# Minibinder mutations against a DUF1460 domain-containing protein

The target was a DUF1460 domain-containing protein from Syntrophales.

Target sequence: MRVEKNLSLRVFYIIDKNRVSRRQAAIQQGDLIAFATNQEGLDVAHVGFAVRRGGHLHLLHASSEGGAVAVSPETLPAYLKRHKTFTGILVARFS

Starting binder: MSEGRLSRRDWEAVIEALRRGFPDLPDEELERRIAELLRFVAAAGRINARELLEIIRRYFQRRAR

Predicted complex (target, then binder):
Amino acid sequence: MRVEKNLSLRVFYIIDKNRVSRRQAAIQQGDLIAFATNQEGLDVAHVGFAVRRGGHLHLLHASSEGGAVAVSPETLPAYLKRHKTFTGILVARFS
Amino acid sequence: MSEGRLSRRDWEAVIEALRRGFPDLPDEELERRIAELLRFVAAAGRINARELLEIIRRYFQRRAR
Repeated sequence: MRVEKNLSLRVFYIIDKNRVSRRQAAIQQGDLIAFATNQEGLDVAHVGFAVRRGGHLHLLHASSEGGAVAVSPETLPAYLKRHKTFTGILVARFS
Repeated sequence: MSEGRLSRRDWEAVIEALRRGFPDLPDEELERRIAELLRFVAAAGRINARELLEIIRRYFQRRAR
């Protein structure tokens, strides 16, 4: 058996919701952000990519309007705060 | 909601990150796959994290001939 996986995508961090604001320096533009709904971080309800606007991280994602791709008007921490069921994020990066 | 267009800068940041992992895909294809992935997960509602990572890998590897 050969290893058939391309290891281009790695999870770098799992960040609790309450720590995202002060851990933002660990997130780079283009990182995949997966929003978890349980404390063990295993159930993902939403994804997007981190992008910077105005010096702050925002989310490029499929919005609720028919799946239109857009950048969130909120910063990433504010987006998390608005979604009560999200418990944290997984940050993954393509190599 | 998104009447204009996404900022080119926003797309370039994400495309650049994916190009490092999948250099054989042209930018247009990366953009299509990014949008496809985002819409797929939004429609699925909830996905186990391991399954999500595997789906992502398949989305970006499937035509890297």

All structures and binding outcomes here were computed, and none was measured.

## Arg39→Thr + Ile47→Trp + Phe60→Trp

In the starting binder, the initial template, Arg39 lay against target Gly67, Ile47 shared a backbone hydrogen bond with target Val44, and Phe60 had no lasting contact. The calculation disfavored this mutant. Trp47 kept the bond and Trp60 reached target Phe94, but Thr39 only grazed the surface. Binder Val14 and Phe22 left target Phe49 and Phe94, respectively, so the new contacts may have cost better ones.

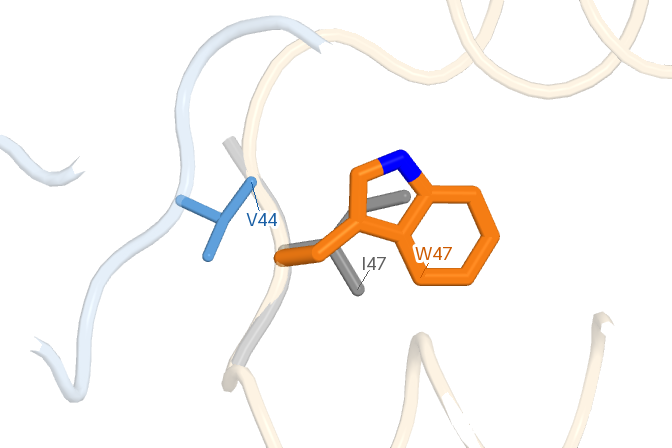
Ile47→Trp beside target Val44, with the old side chain gray, the new one orange and target residues blue. These views use one predicted model apiece and draw its polar contacts as dashes; the description keeps to bonds found in a majority of the models.

## Val14→Leu + Val41→Gln + Ala49→Phe

Val14 in helix 1 touched target Phe49, Val41 in helix 2 touched target His46 and Val47, and Ala49 in helix 3 met target Leu42 through packing and a backbone hydrogen bond. Predicted binding was weaker. Yet Leu14 added target Val51 and Leu60, Gln41 bonded to the target backbone, and Phe49 of the binder spread over target Val11, Ala34, Val44 and Leu90. These gains did not explain the result.

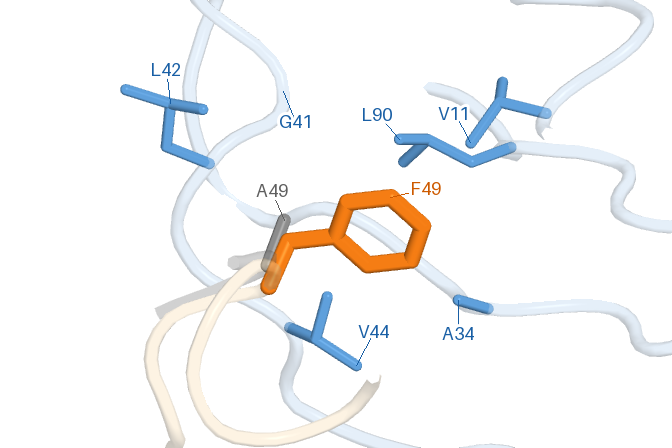
Ala49→Phe among target Val11, Ala34, Leu42, Val44 and Leu90.

## Ala13→Gln

Ala13, in helix 1, rested on target Gln29. With this single mutation, predicted affinity increased, and the mutant became the template. Gln13 kept that contact, extended to target Val51 and Arg52, and hydrogen-bonded to the Arg52 backbone. Glutamine probably suited this strand because its methylenes could pack while its amide reached a backbone partner inaccessible to alanine.

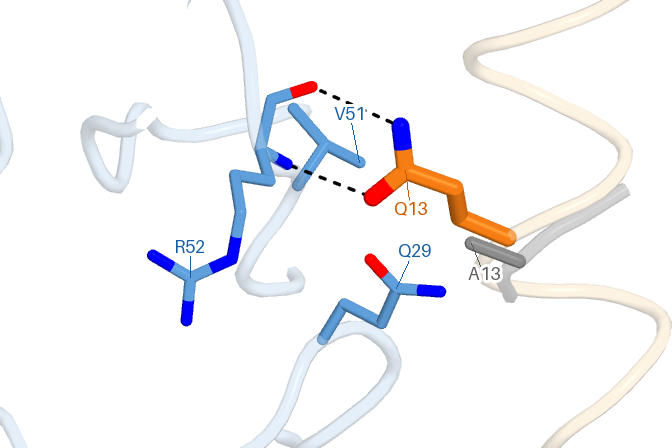
Ala13→Gln with target Gln29, Val51 and Arg52.

## Leu6→Ser + Arg46→Phe + Arg57→Met

Leu6, in the N-terminal loop, covered target Leu60 and Val69. Arg46 formed a salt bridge with target Asp43, and Arg57 in helix 3 touched target Leu9 and bonded to its backbone. Predicted binding was about the same, and the template stayed. Ser6 made little contact, while Phe46 found target Thr37 and Ala45, and Met57 lay along target Ser8 and Leu9. New packing may have offset the losses.

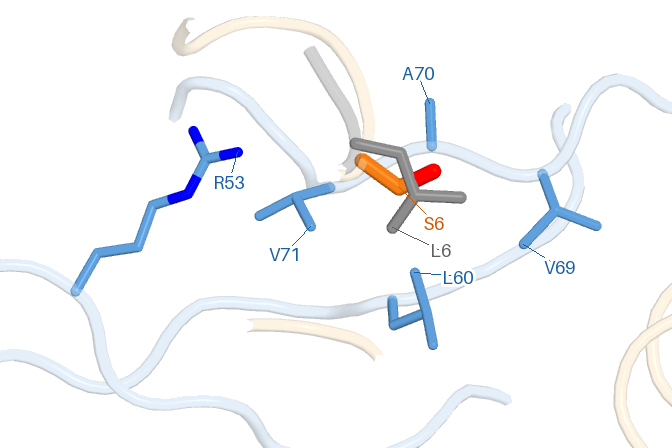
Leu6→Ser near target Arg53, Leu60, Val69, Ala70 and Val71.

## Leu6→Ala + Val14→Ile + Leu38→Arg

Leu6 contacted target Leu60 and Val69, Val14 touched target Phe49, and Leu38 in helix 2 nestled among target Val47, Gly48, Phe49, Leu60 and His61. The modelled interface deteriorated sharply, and the binder could not be placed reliably. Arg38 was the main suspect, since it would put a long, charged side chain into a largely nonpolar site, but it was not tested alone.

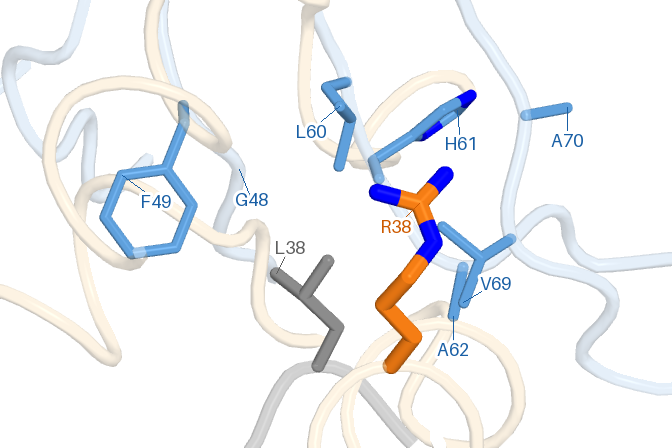
Leu38→Arg, overlaid on the template's pose, near target Gly48, Phe49, Leu60 and His61.

## Gly4→Ala + Val14→Ile

Gly4 tied the N-terminal loop to target Val71 through a backbone hydrogen bond, and Val14 sat on target Phe49. This mutant was a poorer predicted binder. Ala4 preserved the bond, but Ile14 traded Phe49 for target Val51 and Leu60, and binder Gln13 lost its packing against target Gln29 and Val51. The extra bulk at position 14 may have nudged helix 1, though Ala4 could also have contributed.

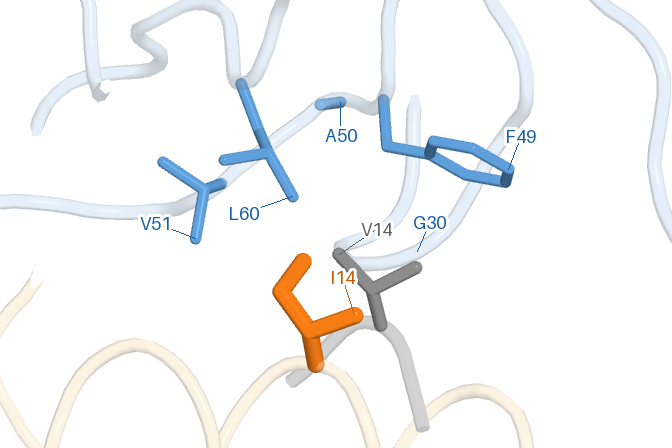
Val14→Ile with target Phe49, Val51 and Leu60.

## Val14→Lys + Ala17→Val + Leu38→Arg

Val14 and Ala17 faced target Phe49 and Gly30, while Leu38 occupied the patch around target Val47, Phe49 and Leu60. The calculation strongly disfavored the combination and gave no trustworthy binding geometry. Both Lys14 and Arg38 brought charge to hydrophobic positions, where shedding water would be costly. The recurrence of this result with Arg38 strengthened the suspicion against it without isolating it.

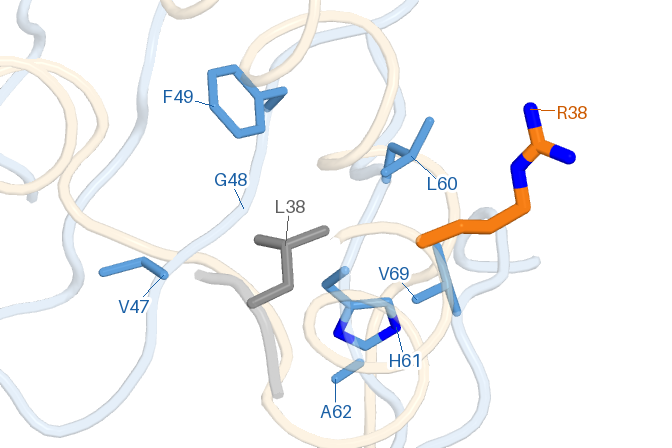
Leu38→Arg, superimposed on the template's pose, among target Val47, Phe49, Leu60 and His61.

## Ser2→Pro + Arg57→Glu

Ser2 brushed target Arg53, while Arg57 packed against target Leu9 and bonded to its backbone. The modelled interface improved, and both mutations entered the template. Glu57 retained packing and a backbone bond at Leu9 and added target Ser8. Pro2 hardly touched the target, but binder Glu3 now met target Pro73. The gain could have come from a stiffer N-terminus, the fit of glutamate, or both.

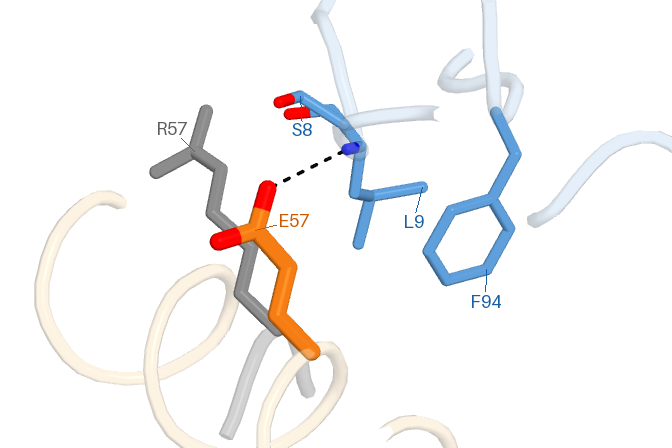
Arg57→Glu beside target Ser8, Leu9 and Phe94.

## Glu3→Asp

Glu3 hydrogen-bonded to target His61 and leaned on target Pro73. Shortening it left predicted affinity essentially unchanged, and Glu3 was kept. Asp3 lost the bond and only skimmed Pro73, suggesting that these contacts near the chain end contributed little.

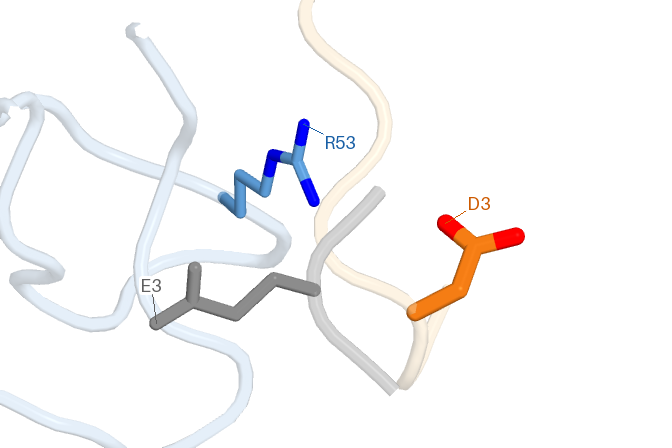
Glu3→Asp near target Arg53, with the old binder laid onto the new pose.

## Asp10→Glu + Ile56→Asn

Asp10 in helix 1 paired with target Arg53 and touched target Val71. Ile56 in helix 3 packed against target Leu9 and Leu32. Predicted binding was much weaker. Glu10 kept the salt bridge but left Val71, and binder Gln13 lost its bond to target Arg52. Asn56 gave up both leucines for target Phe94 and the target Leu7 backbone. A polar residue on a hydrophobic patch and a disturbed helix 1 were both plausible causes.

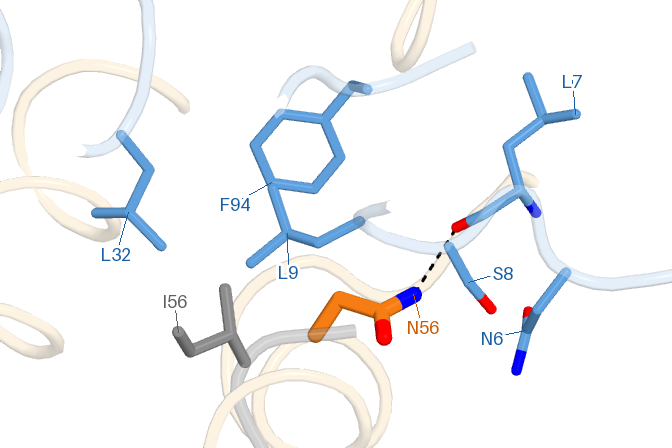
Ile56→Asn with target Leu7, Leu9, Leu32 and Phe94.

## Leu18→Ala + Ala42→His + Ile56→Val

Leu18 in helix 1 met target Phe94, Ala42 in helix 2 grazed target Ala62, and Ile56 contacted target Leu9 and Leu32. The calculation showed no real preference, so the template was retained. Ala18 still reached Phe94, and His42 lay across target Ala62, Ser64 and Gly67. Val56 held only Leu9, but unlike asparagine it remained nonpolar, which may explain why it was tolerated here.

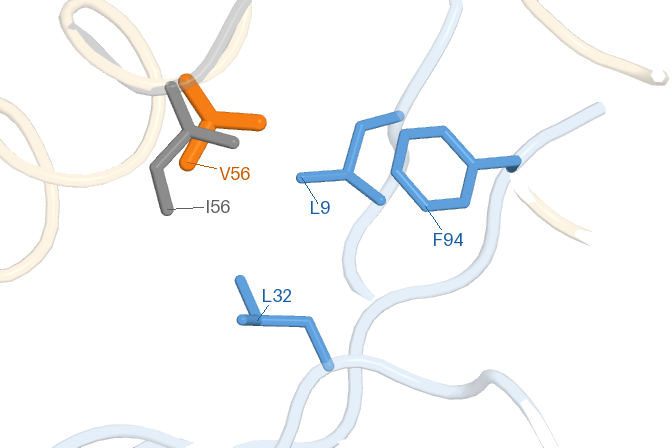
Ile56→Val near target Leu9, Leu32 and Phe94.

## Arg20→Glu

Arg20, in helix 1, made only glancing contact with target Leu7. Predicted affinity decreased with the charge reversal. Glu20 was just as peripheral, so direct contacts offered no explanation, although longer-range electrostatics might have mattered.

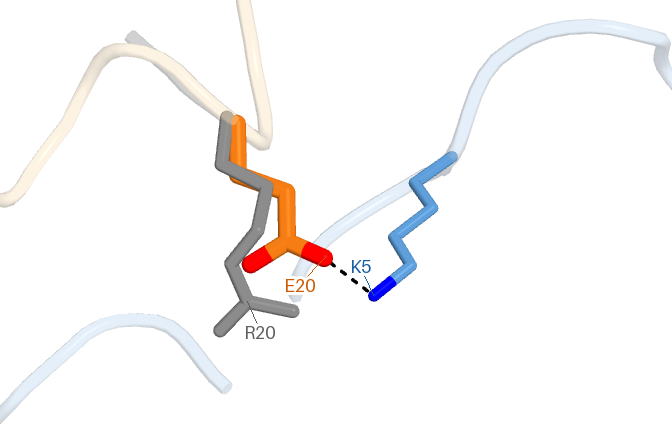
Arg20→Glu with target Lys5.

## Ala42→His + Asn48→Ser + Ala49→Leu

Ala42 skimmed target Ala62, loop residue Asn48 skimmed target Leu42 and Asp43, and Ala49 packed and backbone-bonded to target Leu42. The mutant was a comparable predicted binder and was not adopted. His42 again covered target Ala62, Ser64 and Gly67, Ser48 stayed marginal, and Leu49 kept the bond while reaching target Leu90. Binder Leu53, Ile56 and Glu57 each lost packing, perhaps cancelling the gains.

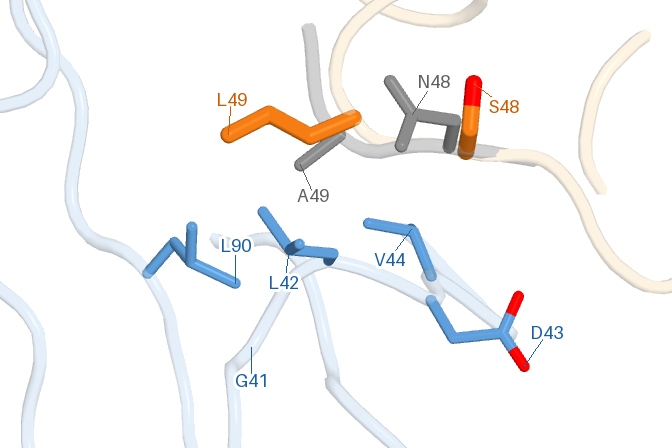
Ala49→Leu and Asn48→Ser near target Leu42, Asp43, Val44 and Leu90.

## Leu6→Pro + Leu18→Ala + Arg63→Gly

Leu6 lay on target Leu60, Val69, Ala70 and Val71, Leu18 touched target Phe94, and Arg63 in the C-terminal tail had no persistent partner. Predicted binding was stronger, and all three mutations were carried forward. Pro6 and Ala18 kept their predecessors' contacts, and Gly63 remained free. Binder Glu3, Trp11 and Phe22 gained packing on target His61, Leu60 and Ser8, respectively. Proline may have steadied the loop while preserving its nonpolar contact, but its share could not be separated.

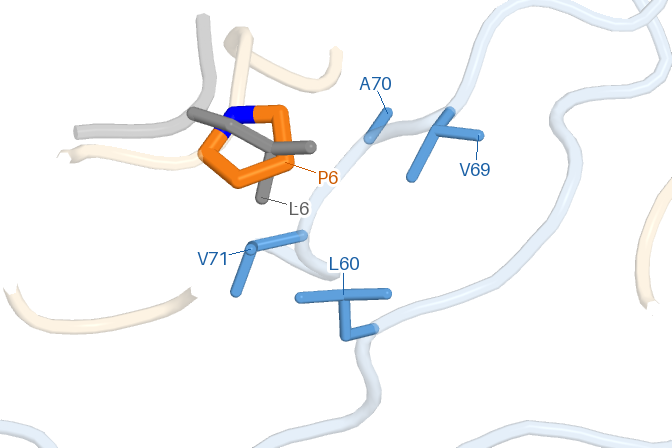
Leu6→Pro against target Leu60, Val69, Ala70 and Val71.

## Gly45→Val + Asn48→Trp

In the loop before helix 3, Gly45 lightly touched target Val44 and Ala45, and Asn48 brushed target Leu42. The pair was disfavored by the calculation. Trp48 packed against Leu42 and binder Arg46 gained a salt bridge to target Asp43, while Val45 made no stable contact. The contacts gave no clear cause, though the loop may have needed a backbone shape easier for glycine than for valine.

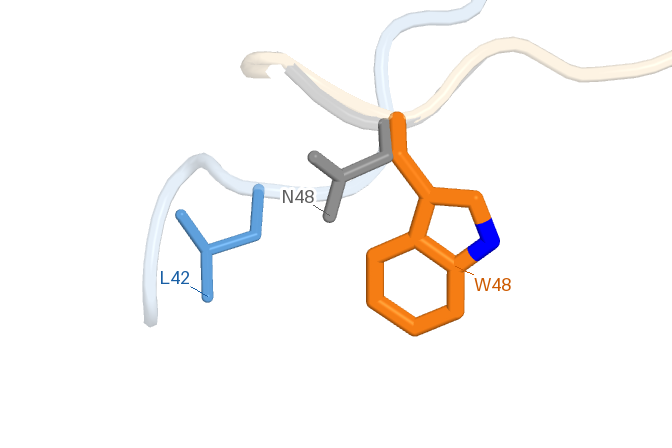
Asn48→Trp beside target Leu42.

## Asp10→Ser + Val14→His + Glu57→Asp

Asp10 engaged target Arg53 and Val71, and Val14 touched target Phe49. Glu57 packed along target Leu7 and Ser8, hydrogen-bonding to the latter. Predicted affinity decreased substantially. Ser10 lost the salt bridge, His14 moved to target Val51, and the shorter Asp57 lost its hydrogen bonds. Binder Gln13 also let go of target Val51 and Arg52. Any of these losses could have contributed.

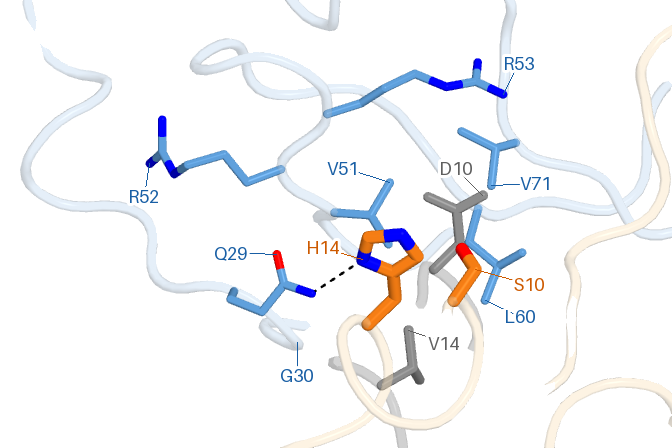
Val14→His and Asp10→Ser near target Val51, Arg52, Arg53 and Val71.

## Ser7→Thr + Ala42→His

Ser7, just before helix 1, and Ala42 made faint contact with target Arg53 and Ala62, respectively. The modelled interface was neither better nor worse, leaving the template in place. Thr7 stayed peripheral. His42 once more lay over target Ala62, Ser64 and Gly67, but binder Arg39 left Gly67, so one contact may simply have replaced another.

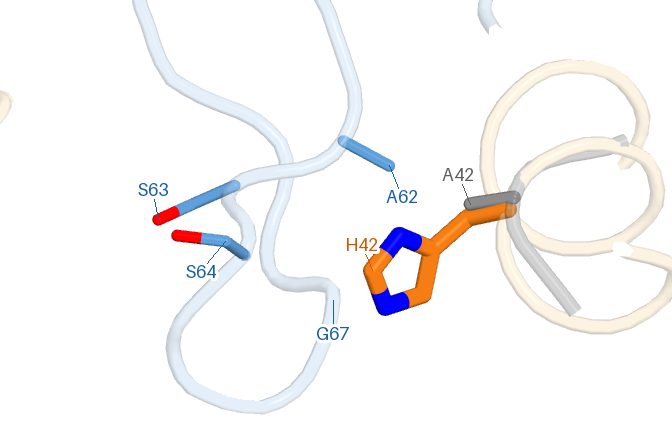
Ala42→His with target Ala62, Ser63, Ser64 and Gly67.

## Ala49→Leu + Arg62→Glu

Ala49 touched target Leu42 and bonded to its backbone, whereas Arg62 in the tail had no regular contact. Predicted binding held level, and neither mutation was kept. Leu49 preserved the bond but exchanged its Leu42 packing for target Val11 and Leu90, while Glu62 stayed unengaged. The site apparently had room for leucine without rewarding it.

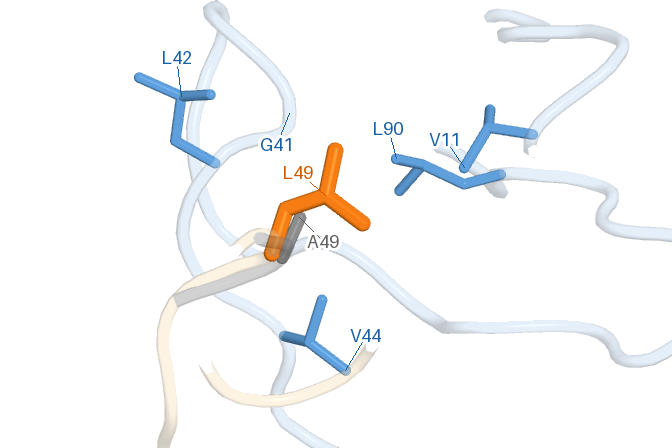
Ala49→Leu among target Val11, Leu42, Val44 and Leu90.

## What the predictions favor

The best design carried Ser2→Pro + Leu6→Pro + Ala13→Gln + Leu18→Ala + Arg57→Glu + Arg63→Gly. It was a far better predicted binder than the start, with a confidently modelled interface.

Final binder: MPEGRPSRRDWEQVIEAARRGFPDLPDEELERRIAELLRFVAAAGRINARELLEIIERYFQRGAR

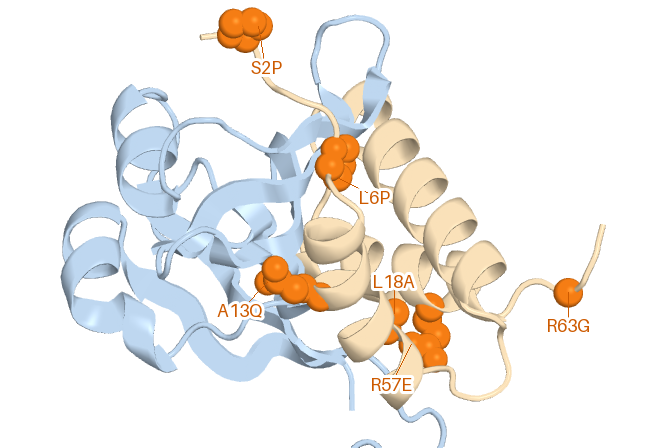
The whole final complex, with the target pale blue, the binder pale orange and side chains that differ from the start as orange spheres.

The predictions favored a hydrophobic center, with binder Leu38 among target Val47, Phe49, Leu60 and Val69, and binder Val14, Ile34 and Leu37 also on that phenylalanine. Binder Pro6 and Trp11 covered target Leu60 and Val69. In helix 3, Leu53 and Ile56 supplied aliphatic packing against target Leu9, and valine was tolerated at position 56.

Around this center, the calculation favored polar side chains of suitable reach: binder Gln13 to the target Arg52 backbone, binder Asp10 to target Arg53, and binder Glu57 to target Ser8 and Leu9. Only Gln13 showed its benefit in isolation. Backbone hydrogen bonds joined binder Gly4, Ile47 and Ala49 to target Val71, Val44 and Leu42.

The predictions argued against glutamate at binder position 20 and, from combined mutations only, against charge at 38, asparagine at 56, and replacing Asp10, Val14 or Gly45. Extra contact was not enough by itself: no mutant with a larger side chain at binder position 42, 48 or 49 increased predicted affinity.